The target is an RNA-binding protein from Halobacteriales.

Target sequence: MSDDDAREGRFLVTHADEESAVLKDVDRGQVHTLADNPGVEAGDILEGAVEPEPPMEVTYALVEVETRRHPTVEESPEPPTAQEREVAADQPEGEVTRTERAGTGELHVLTVPEGETEAAVADVLEDEATLARAARLGIERVEVRSEPGVVSVRYLP

Starting minibinder sequence: MTRKEILKAEKLIDRTILFQRMSRLLHKFEDSKNYKVYRKLKEIRKEMYKDVIKVFEEFKELMQ

This is the structural model for those sequences.
């Protein structure tokens, strides 16, 4: 296998156990199943390279790691801001409004049935897409706020 | 390689490719306004992951 098969990228470790791992290329959306775990943990963000393994070339090896980071995703006791509540009031239930922050980061306002609020918060906290977006945005912190029917996901430097 | 080993390898390849394709689809839906559709796609992908892992472990045992 030639050096041309290496795939450089920014990868989120989405799954890891003692024998295998899965990396998501956060920019391209492709996943790479690793046949062995080279010492990574779910939630790690890696800048590096992967290479397909012969002969089947459906699994990959992690061949370079230049950086390793682990952004935080945490629930906050603070409620959504007044502006976020106004966004929530103006959008259909079950939708997400996404806005850019000045400088760096994003704010997402999700509306759900009031009885589904805690489940939606849990979904955001566990969702690999949350960390994948943090990686793409170049931020280290995600804060989740909520009140009945409203979830605010705050991607912050 | 035996016929049984070849068939298991082919199953592993098929399931891995399906998981990869579903993962790319889910990635495209990360910007969707429709949270309910996105959640449903996540559940489907979760089941595909379990299937890939199961087949991978079976293949590794067979090849030992």
């Amino acid at each position: 296998m030639s050096d041309d098969d290496a795939r450089e990228g920014r990868f989120l470790v989405t799954h890891a156990d003692e024998e295998s791992a899965v990396l998501k290329d956060v920019d391209r959306g492709q996943v790479h199943t690793l046949a062995d775990n080279p010492g990574v943990e779910a939630g790690d963000i890696l800048e590096g390279a992967v290479e397909p393994e012969p002969p089947m070339e459906v699994t990959y090896a992690l061949v370079e790691v230049e950086t390793r980071r682990h952004p935080t995703v945490e629930e906050s006791p603070e409620p959504p801001t007044a502006q976020e509540r106004e966004v929530a009031a103006d959008q259909p239930e079950g939708e997400v409004t996404r806005t850019e922050r000045a400088g760096t980061g994003e704010l997402h306002v999700l509306t759900v049935p009031e009885g589904e609020t805690e489940a939606a918060v849990a979904d955001v906290l566990e969702d690999e897409a949350t960390l994948a977006r943090a990686a793409r945005l170049g931020i280290e912190r995600v804060e989740v706020r909520s009140e009945p029917g409203v979830v605010s996901v705050r991607y912050l430097p | 390689m035996t016929r049984k080993e070849i068939l298991k390898a082919e199953k592993l390849i098929d399931r891995t490719i399906l998981f990869q394709r579903m993962s790319r689809l889910l990635h495209k839906f990360e910007d969707s306004k429709n949270y309910k559709v996105y959640r449903k796609l996540k559940e489907i992908r979760k089941e595909m992951y379990k299937d890939v892992i199961k087949v991978f472990e079976e293949f590794k045992e067979l090849m030992q």

All structures and binding outcomes here are predicted from models of the target–binder complex, not measured.

## Round 1: Y49Q

Tyr49, on the binder's second helix, rests against the target's His15 and Val22. What happens when Y49Q replaces the ring with an amide?

The mutation is expected to enhance affinity, and this design becomes the reference. Gln49 keeps the Val22 contact and hydrogen-bonds to the target's Thr14, while the first helix gains contacts too. A slimmer, polar side chain probably suits these strands if it can reach Thr14.

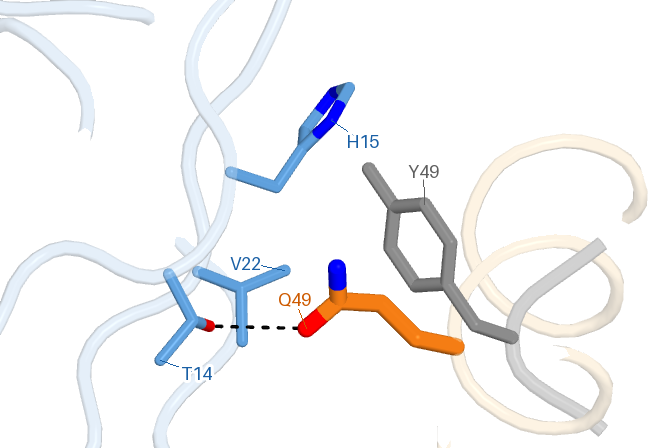
Y49Q beside target Thr14, His15 and Val22, with the old side chain gray, the new one orange and target residues blue. The close-ups each come from a single predicted structure, whose polar contacts are dashed; some don't hold up in repeat predictions, and the text doesn't count them.

## Round 2: E30A and K36I

The binder's Glu30 ends the first helix, forming salt bridges with target Lys24 and Arg136, touching Ala129, and bonding through its backbone to Arg98 and Arg133. Binder Lys36 only grazes target Gly94 and Glu116. How do E30A and K36I fare together?

The pair is expected to reduce affinity. Ala30 retains the backbone hydrogen bonds but loses the salt bridges and the Ala129 contact, and Ile36 just brushes Gly94. The missing carboxylate is the likelier cause, though the effects are not separated.

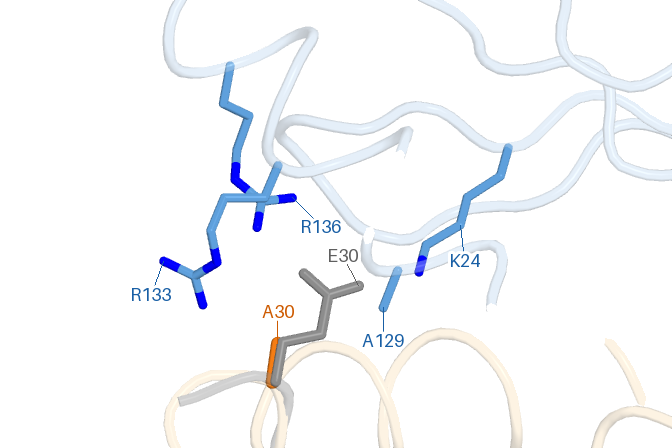
E30A with target Lys24, Ala129, Arg133 and Arg136.

## Round 3: E30P

The reference still has Glu30 bridging the target's Lys24 and Arg136. What does E30P do on its own?

A large reduction in affinity is expected. Pro30 has no lasting contact with the target, and the binder's neighboring Asp31 and Ser32 lose their backbone hydrogen bonds to target Arg98. Proline removes the charge and restricts the backbone, which may unsettle the loop that follows.

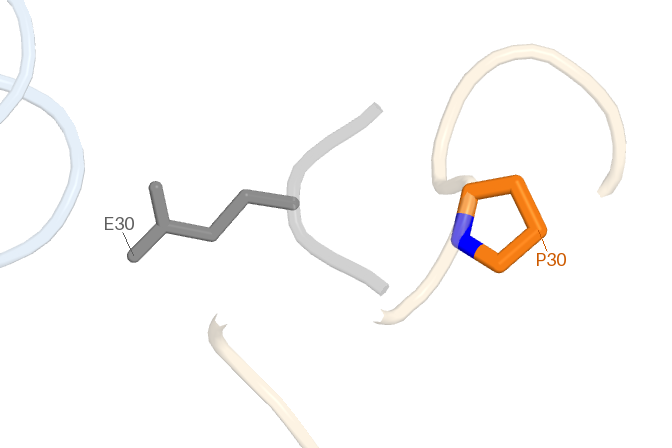
E30P, with the earlier binder overlaid on the new pose.

## Round 4: I53V

Ile53, on the binder's second helix, lies against target His15 and Val22. Does shortening it with I53V matter?

Affinity is expected to stay about the same, so the reference keeps isoleucine. Val53 touches His15 but no longer reaches Val22, suggesting that a smaller nonpolar group is enough here.

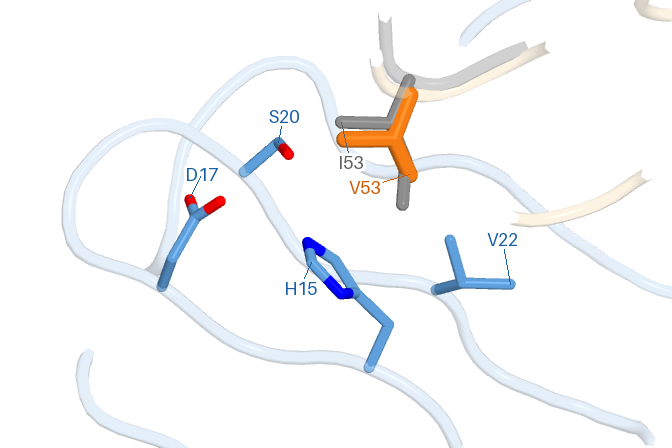
I53V near target His15, Asp17, Ser20 and Val22.

## Round 5: R24V

The binder's Arg24, on the first helix, leans on target Gln30. What follows when R24V makes it short and nonpolar?

No real change in affinity is expected, and the mutation is not retained. Val24 still meets Gln30. The arginine formed no salt bridge with the target, so its charge was probably adding little.

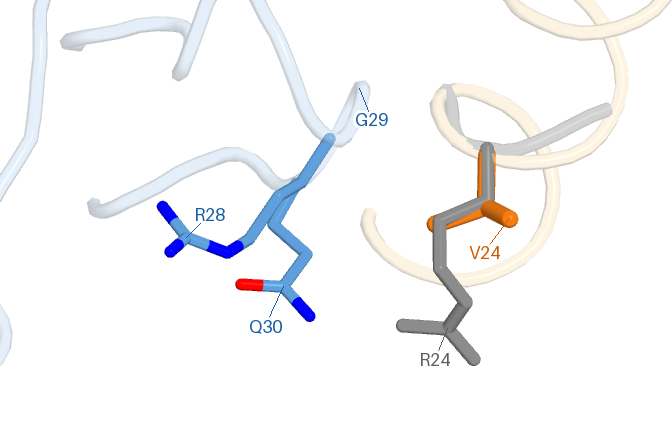
R24V beside target Arg28, Gly29 and Gln30.

## Round 6: E30L

Can E30L supply a stand-in for the binder's Glu30, the partner of target Lys24 and Arg136, with a side chain of similar size?

Leucine is expected to reduce affinity sharply. Leu30 makes no consistent target contact, and contacts along the first helix rearrange. Alanine, proline and leucine all lack the negative charge, which points to the carboxylate as what this basic patch needs.

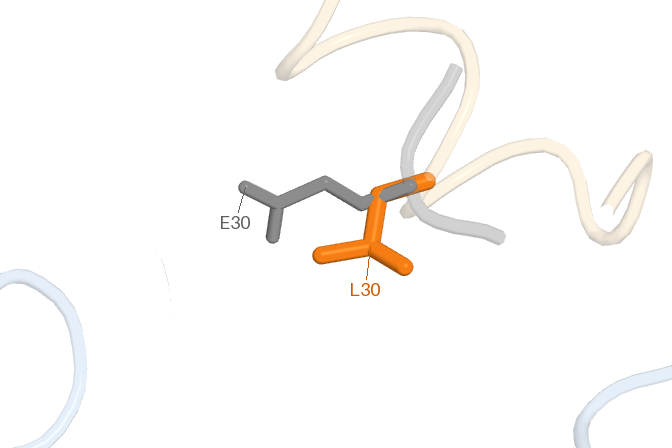
E30L, with the earlier binder superimposed on the new pose.

## Round 7: R24L and E57H

The binder's Arg24 touches target Gln30, while its Glu57, on the second helix, sits near the similarly charged target Asp17. What comes of combining R24L and E57H?

Together they are expected to enhance affinity, and both join Gln49 in the new reference. Leu24 spans the target's Gly29 and Gln30, and His57 hydrogen-bonds to Asp17 and Ser20. Binder Gln20 also gains a hydrogen bond to the backbone of target Val31, and binder Lys60 a salt bridge with target Asp36. Broader packing and relief of charge repulsion are both plausible causes, and neither mutation can be credited alone.

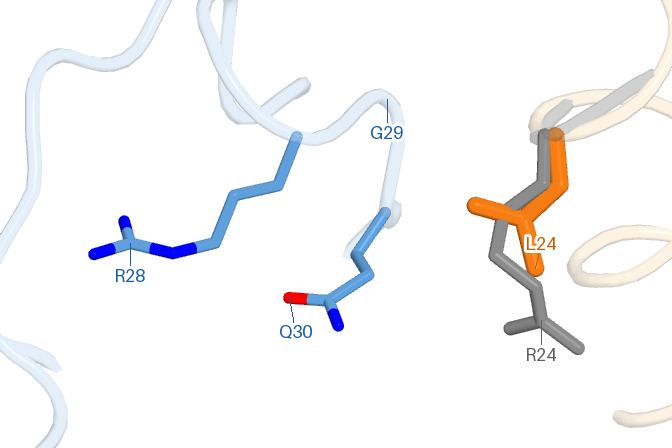
R24L next to target Arg28, Gly29 and Gln30.

## Round 8: N34D

Asn34, in the loop between the binder's helices, only skims target Gly94. Does the negative charge introduced by N34D make a difference?

The swap is expected to leave affinity essentially unchanged, and the reference stands. Asp34 makes the same glancing contact, apparently with no charged partner to attract or repel.

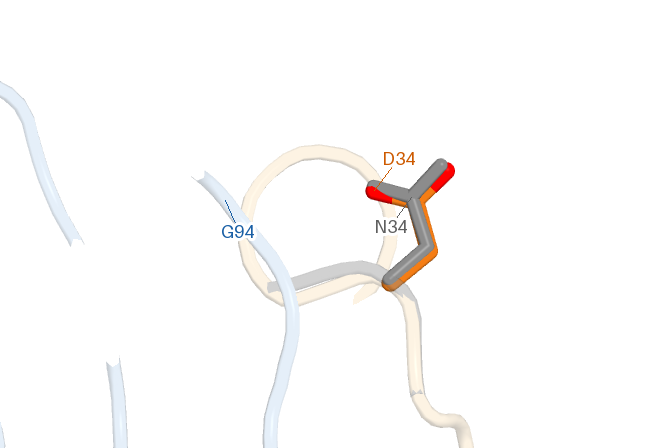
N34D near target Gly94.

## Round 9: T16S and V55T

On the binder's first helix, Thr16 touches target Val58; on the second, Val55 has no regular target contact. What is the effect of T16S with V55T?

Expected affinity holds about level, and neither mutation is kept. Ser16 still meets Val58, and Thr55 stays clear of the target. These modest changes seem to leave the interface much as it was.

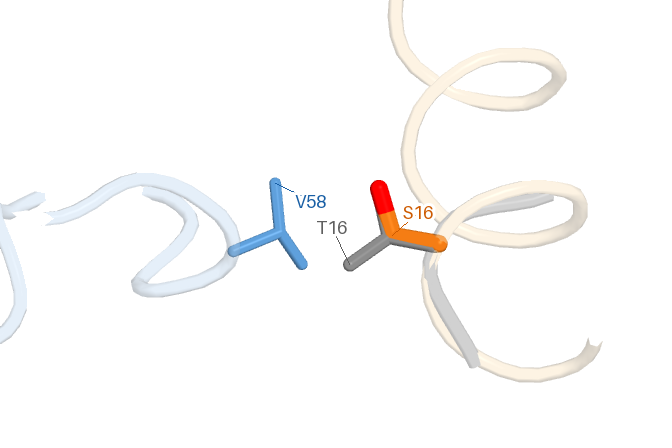
T16S beside target Val58.

## Round 10: T16S and Q20N

Binder Thr16 contacts target Val58. A helical turn away, Gln20 lies against target Gln30 and Val31 and hydrogen-bonds to the Val31 backbone. What if T16S and Q20N shorten both?

The pair is expected to have little effect on affinity, leaving the reference in place. Ser16 now only brushes Val58, but Asn20 preserves the glutamine's packing and hydrogen bond. An amide of either length appears to serve at position 20.

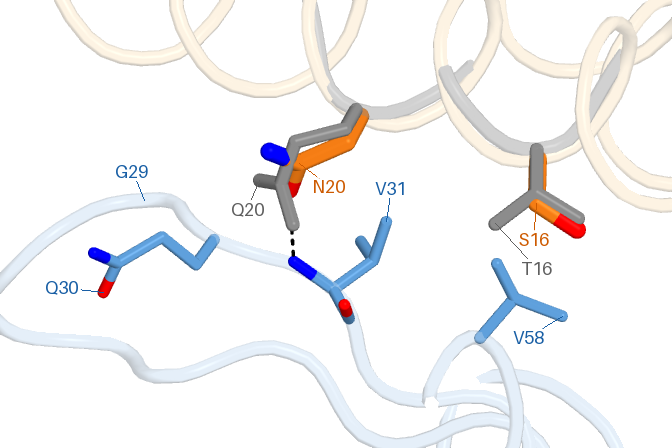
Q20N and T16S with target Gly29, Gln30, Val31 and Val58.

## Round 11: I53V

The binder's Ile53 still contacts target His15 and Val22, but His57 now sits a turn away. How does I53V fare in this setting?

Again, no appreciable shift in affinity is expected, and Ile53 remains. Val53 keeps His15 and gives up Val22, while binder Gln49 picks up a His15 contact. Isoleucine's extra carbon seems dispensable in both backgrounds.

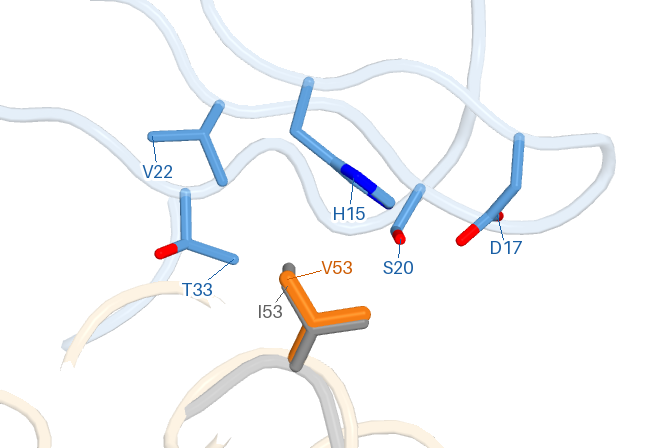
I53V among target His15, Asp17, Ser20, Val22 and Thr33.

## Round 12: K42R

Lys42, on the binder's second helix, forms a salt bridge with target Asp127 and a hydrogen bond to the backbone of Asp123. What does K42R change?

Arginine is expected to give much the same affinity and is not adopted. Arg42 keeps the backbone bond and still touches Asp127, but its salt bridge moves to Asp123. Exchanging one acidic partner for another is probably an even trade.

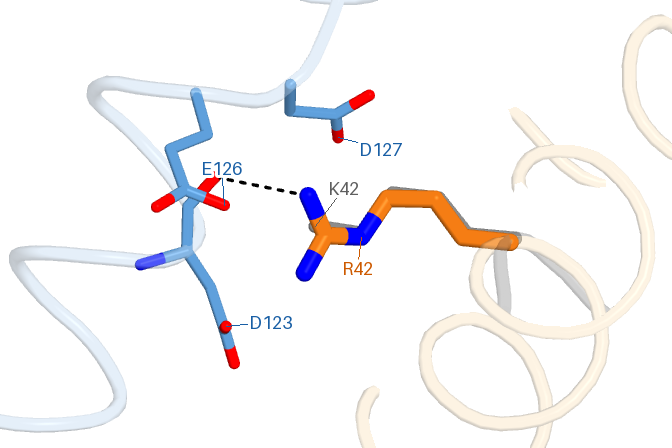
K42R facing target Asp123, Glu126 and Asp127.

## Round 13: Q49N

The binder's Gln49 hydrogen-bonds to the side chain and backbone of target Thr14 and lies against Val22. What happens when Q49N shortens it by one carbon?

This mutation is expected to reduce affinity greatly. Asn49 loses Thr14 and makes only faint contact with His15 and Val22. The salt bridges from binder Lys42 to target Asp127 and from binder Lys46 to target Glu126 also disappear. Asparagine seems too short either to bond as glutamine does or to cover the surface as tyrosine did.

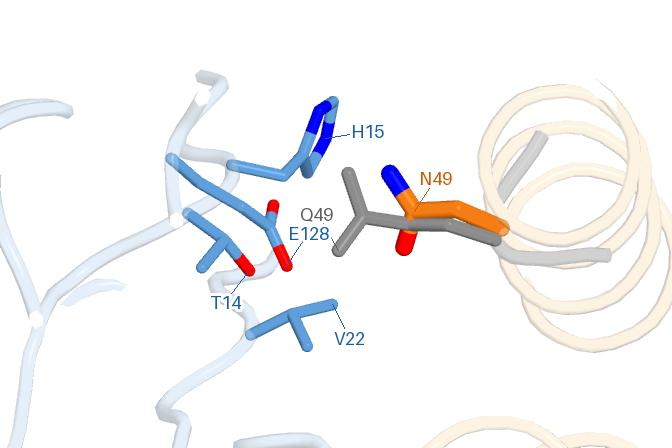
Q49N with target Thr14, His15, Val22 and Glu128.

## Round 14: L24E

Binder Leu24 covers the target's Gly29 and Gln30. How does the design respond to an acidic side chain from L24E?

Glutamate is expected to reduce affinity. Glu24 touches Gln30 but loses Gly29, and it forms no salt bridge with the target's nearby Arg28. Like arginine and valine, it misses the wider contact that leucine makes, which may explain the drop.

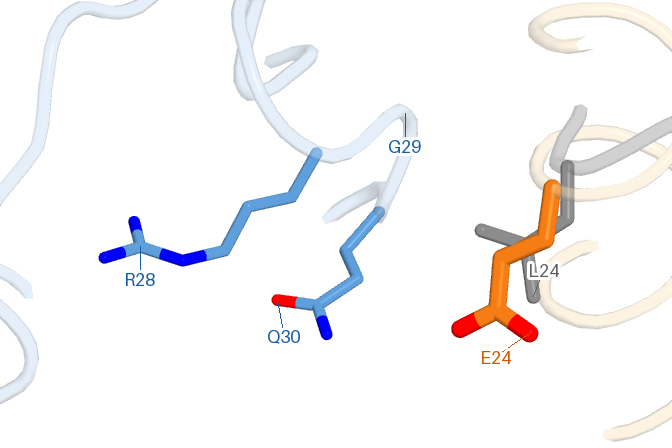
L24E beside target Arg28, Gly29 and Gln30.

## Round 15: R39I

Arg39, on the binder's second helix, rests on target Asp123 and forms a salt bridge with it. What does R39I do to the design?

Affinity is expected to remain roughly where it was, so Arg39 stays. Ile39 keeps the contact with Asp123 without the salt bridge. That charge pair seems to contribute little, though the contacts do not show why.

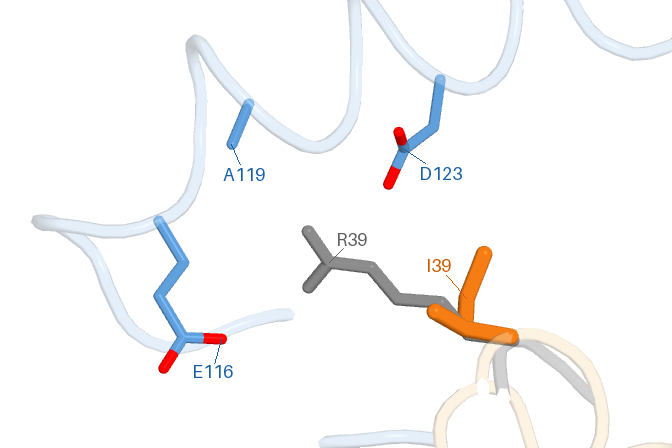
R39I near target Glu116, Ala119 and Asp123.

## Round 16: L12P and Q20L

On the binder's first helix, Leu12 touches target Val58, and Gln20 lies against target Gln30 and Val31, bonding to the latter's backbone. What results from L12P with Q20L?

A steep reduction in affinity is expected. Pro12 loses hold of the target, and Leu20 keeps only its packing against Val31. Binder Ile13 and Thr16 also leave target Val58, and binder Phe19 leaves target Val22. Proline may distort the helix, and leucine's side chain cannot hydrogen-bond, but the share of each is unknown.

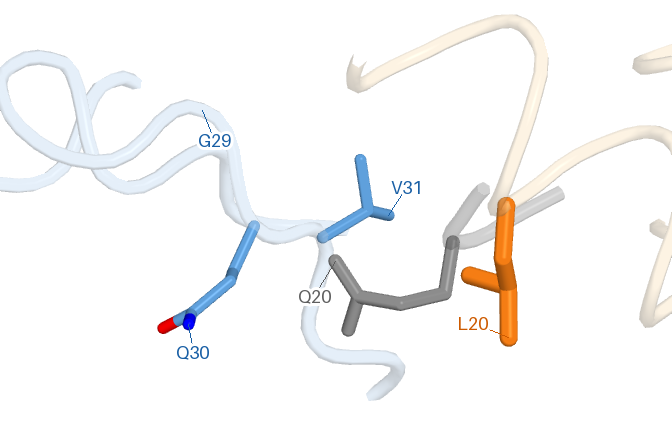
Q20L alongside target Gly29, Gln30 and Val31.

## The resulting design

The best design is the reference from round 7, carrying R24L, Y49Q and E57H. Its modeled interface is a confident one, and its affinity is expected to be greatly enhanced over the start.

Final sequence: MTRKEILKAEKLIDRTILFQRMSLLLHKFEDSKNYKVYRKLKEIRKEMQKDVIKVFHEFKELMQ

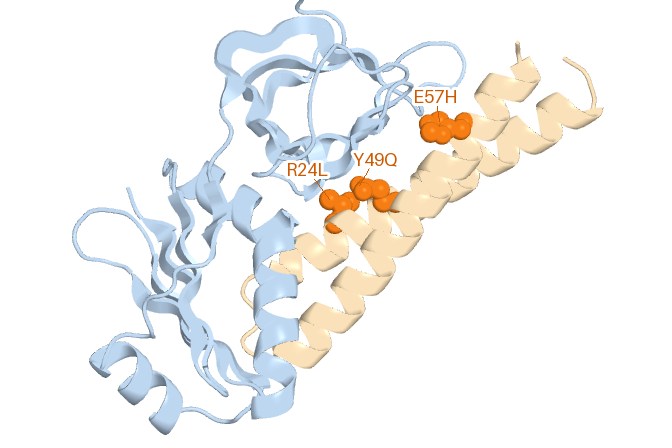
The final complex, with the target pale blue, the binder pale orange and the side chains that differ from the start as orange spheres.

## What the target wants from a binder

The predictions most clearly favor glutamate at binder position 30, facing the target's Lys24 and Arg136, and glutamine at 49, where the amide must be long enough to reach target Thr14. They also favor leucine at 24 over target Gly29 and Gln30, together with histidine at 57 beside target Asp17 and Ser20, a pairing introduced as a unit.

In the model, binder Leu12, Ile13 and Phe19 provide nonpolar contact around target Met56, Val58, Val22 and Val31. The binder's loop residues 31 to 33 bond to target Arg98 and Val96, and its Tyr35 and Tyr38 engage target Asp123 and Asp127. Of these, only Leu12 was varied, so their importance is inferred mainly from contacts.

The predictions leave room for either amide at binder position 20, lysine or arginine at 42, isoleucine or valine at 53, and the substitutions tried at 16, 34, 39 and 55. They disfavor removing the acid at 30, shortening the amide at 49, placing glutamate at 24, and combining proline at 12 with leucine at 20.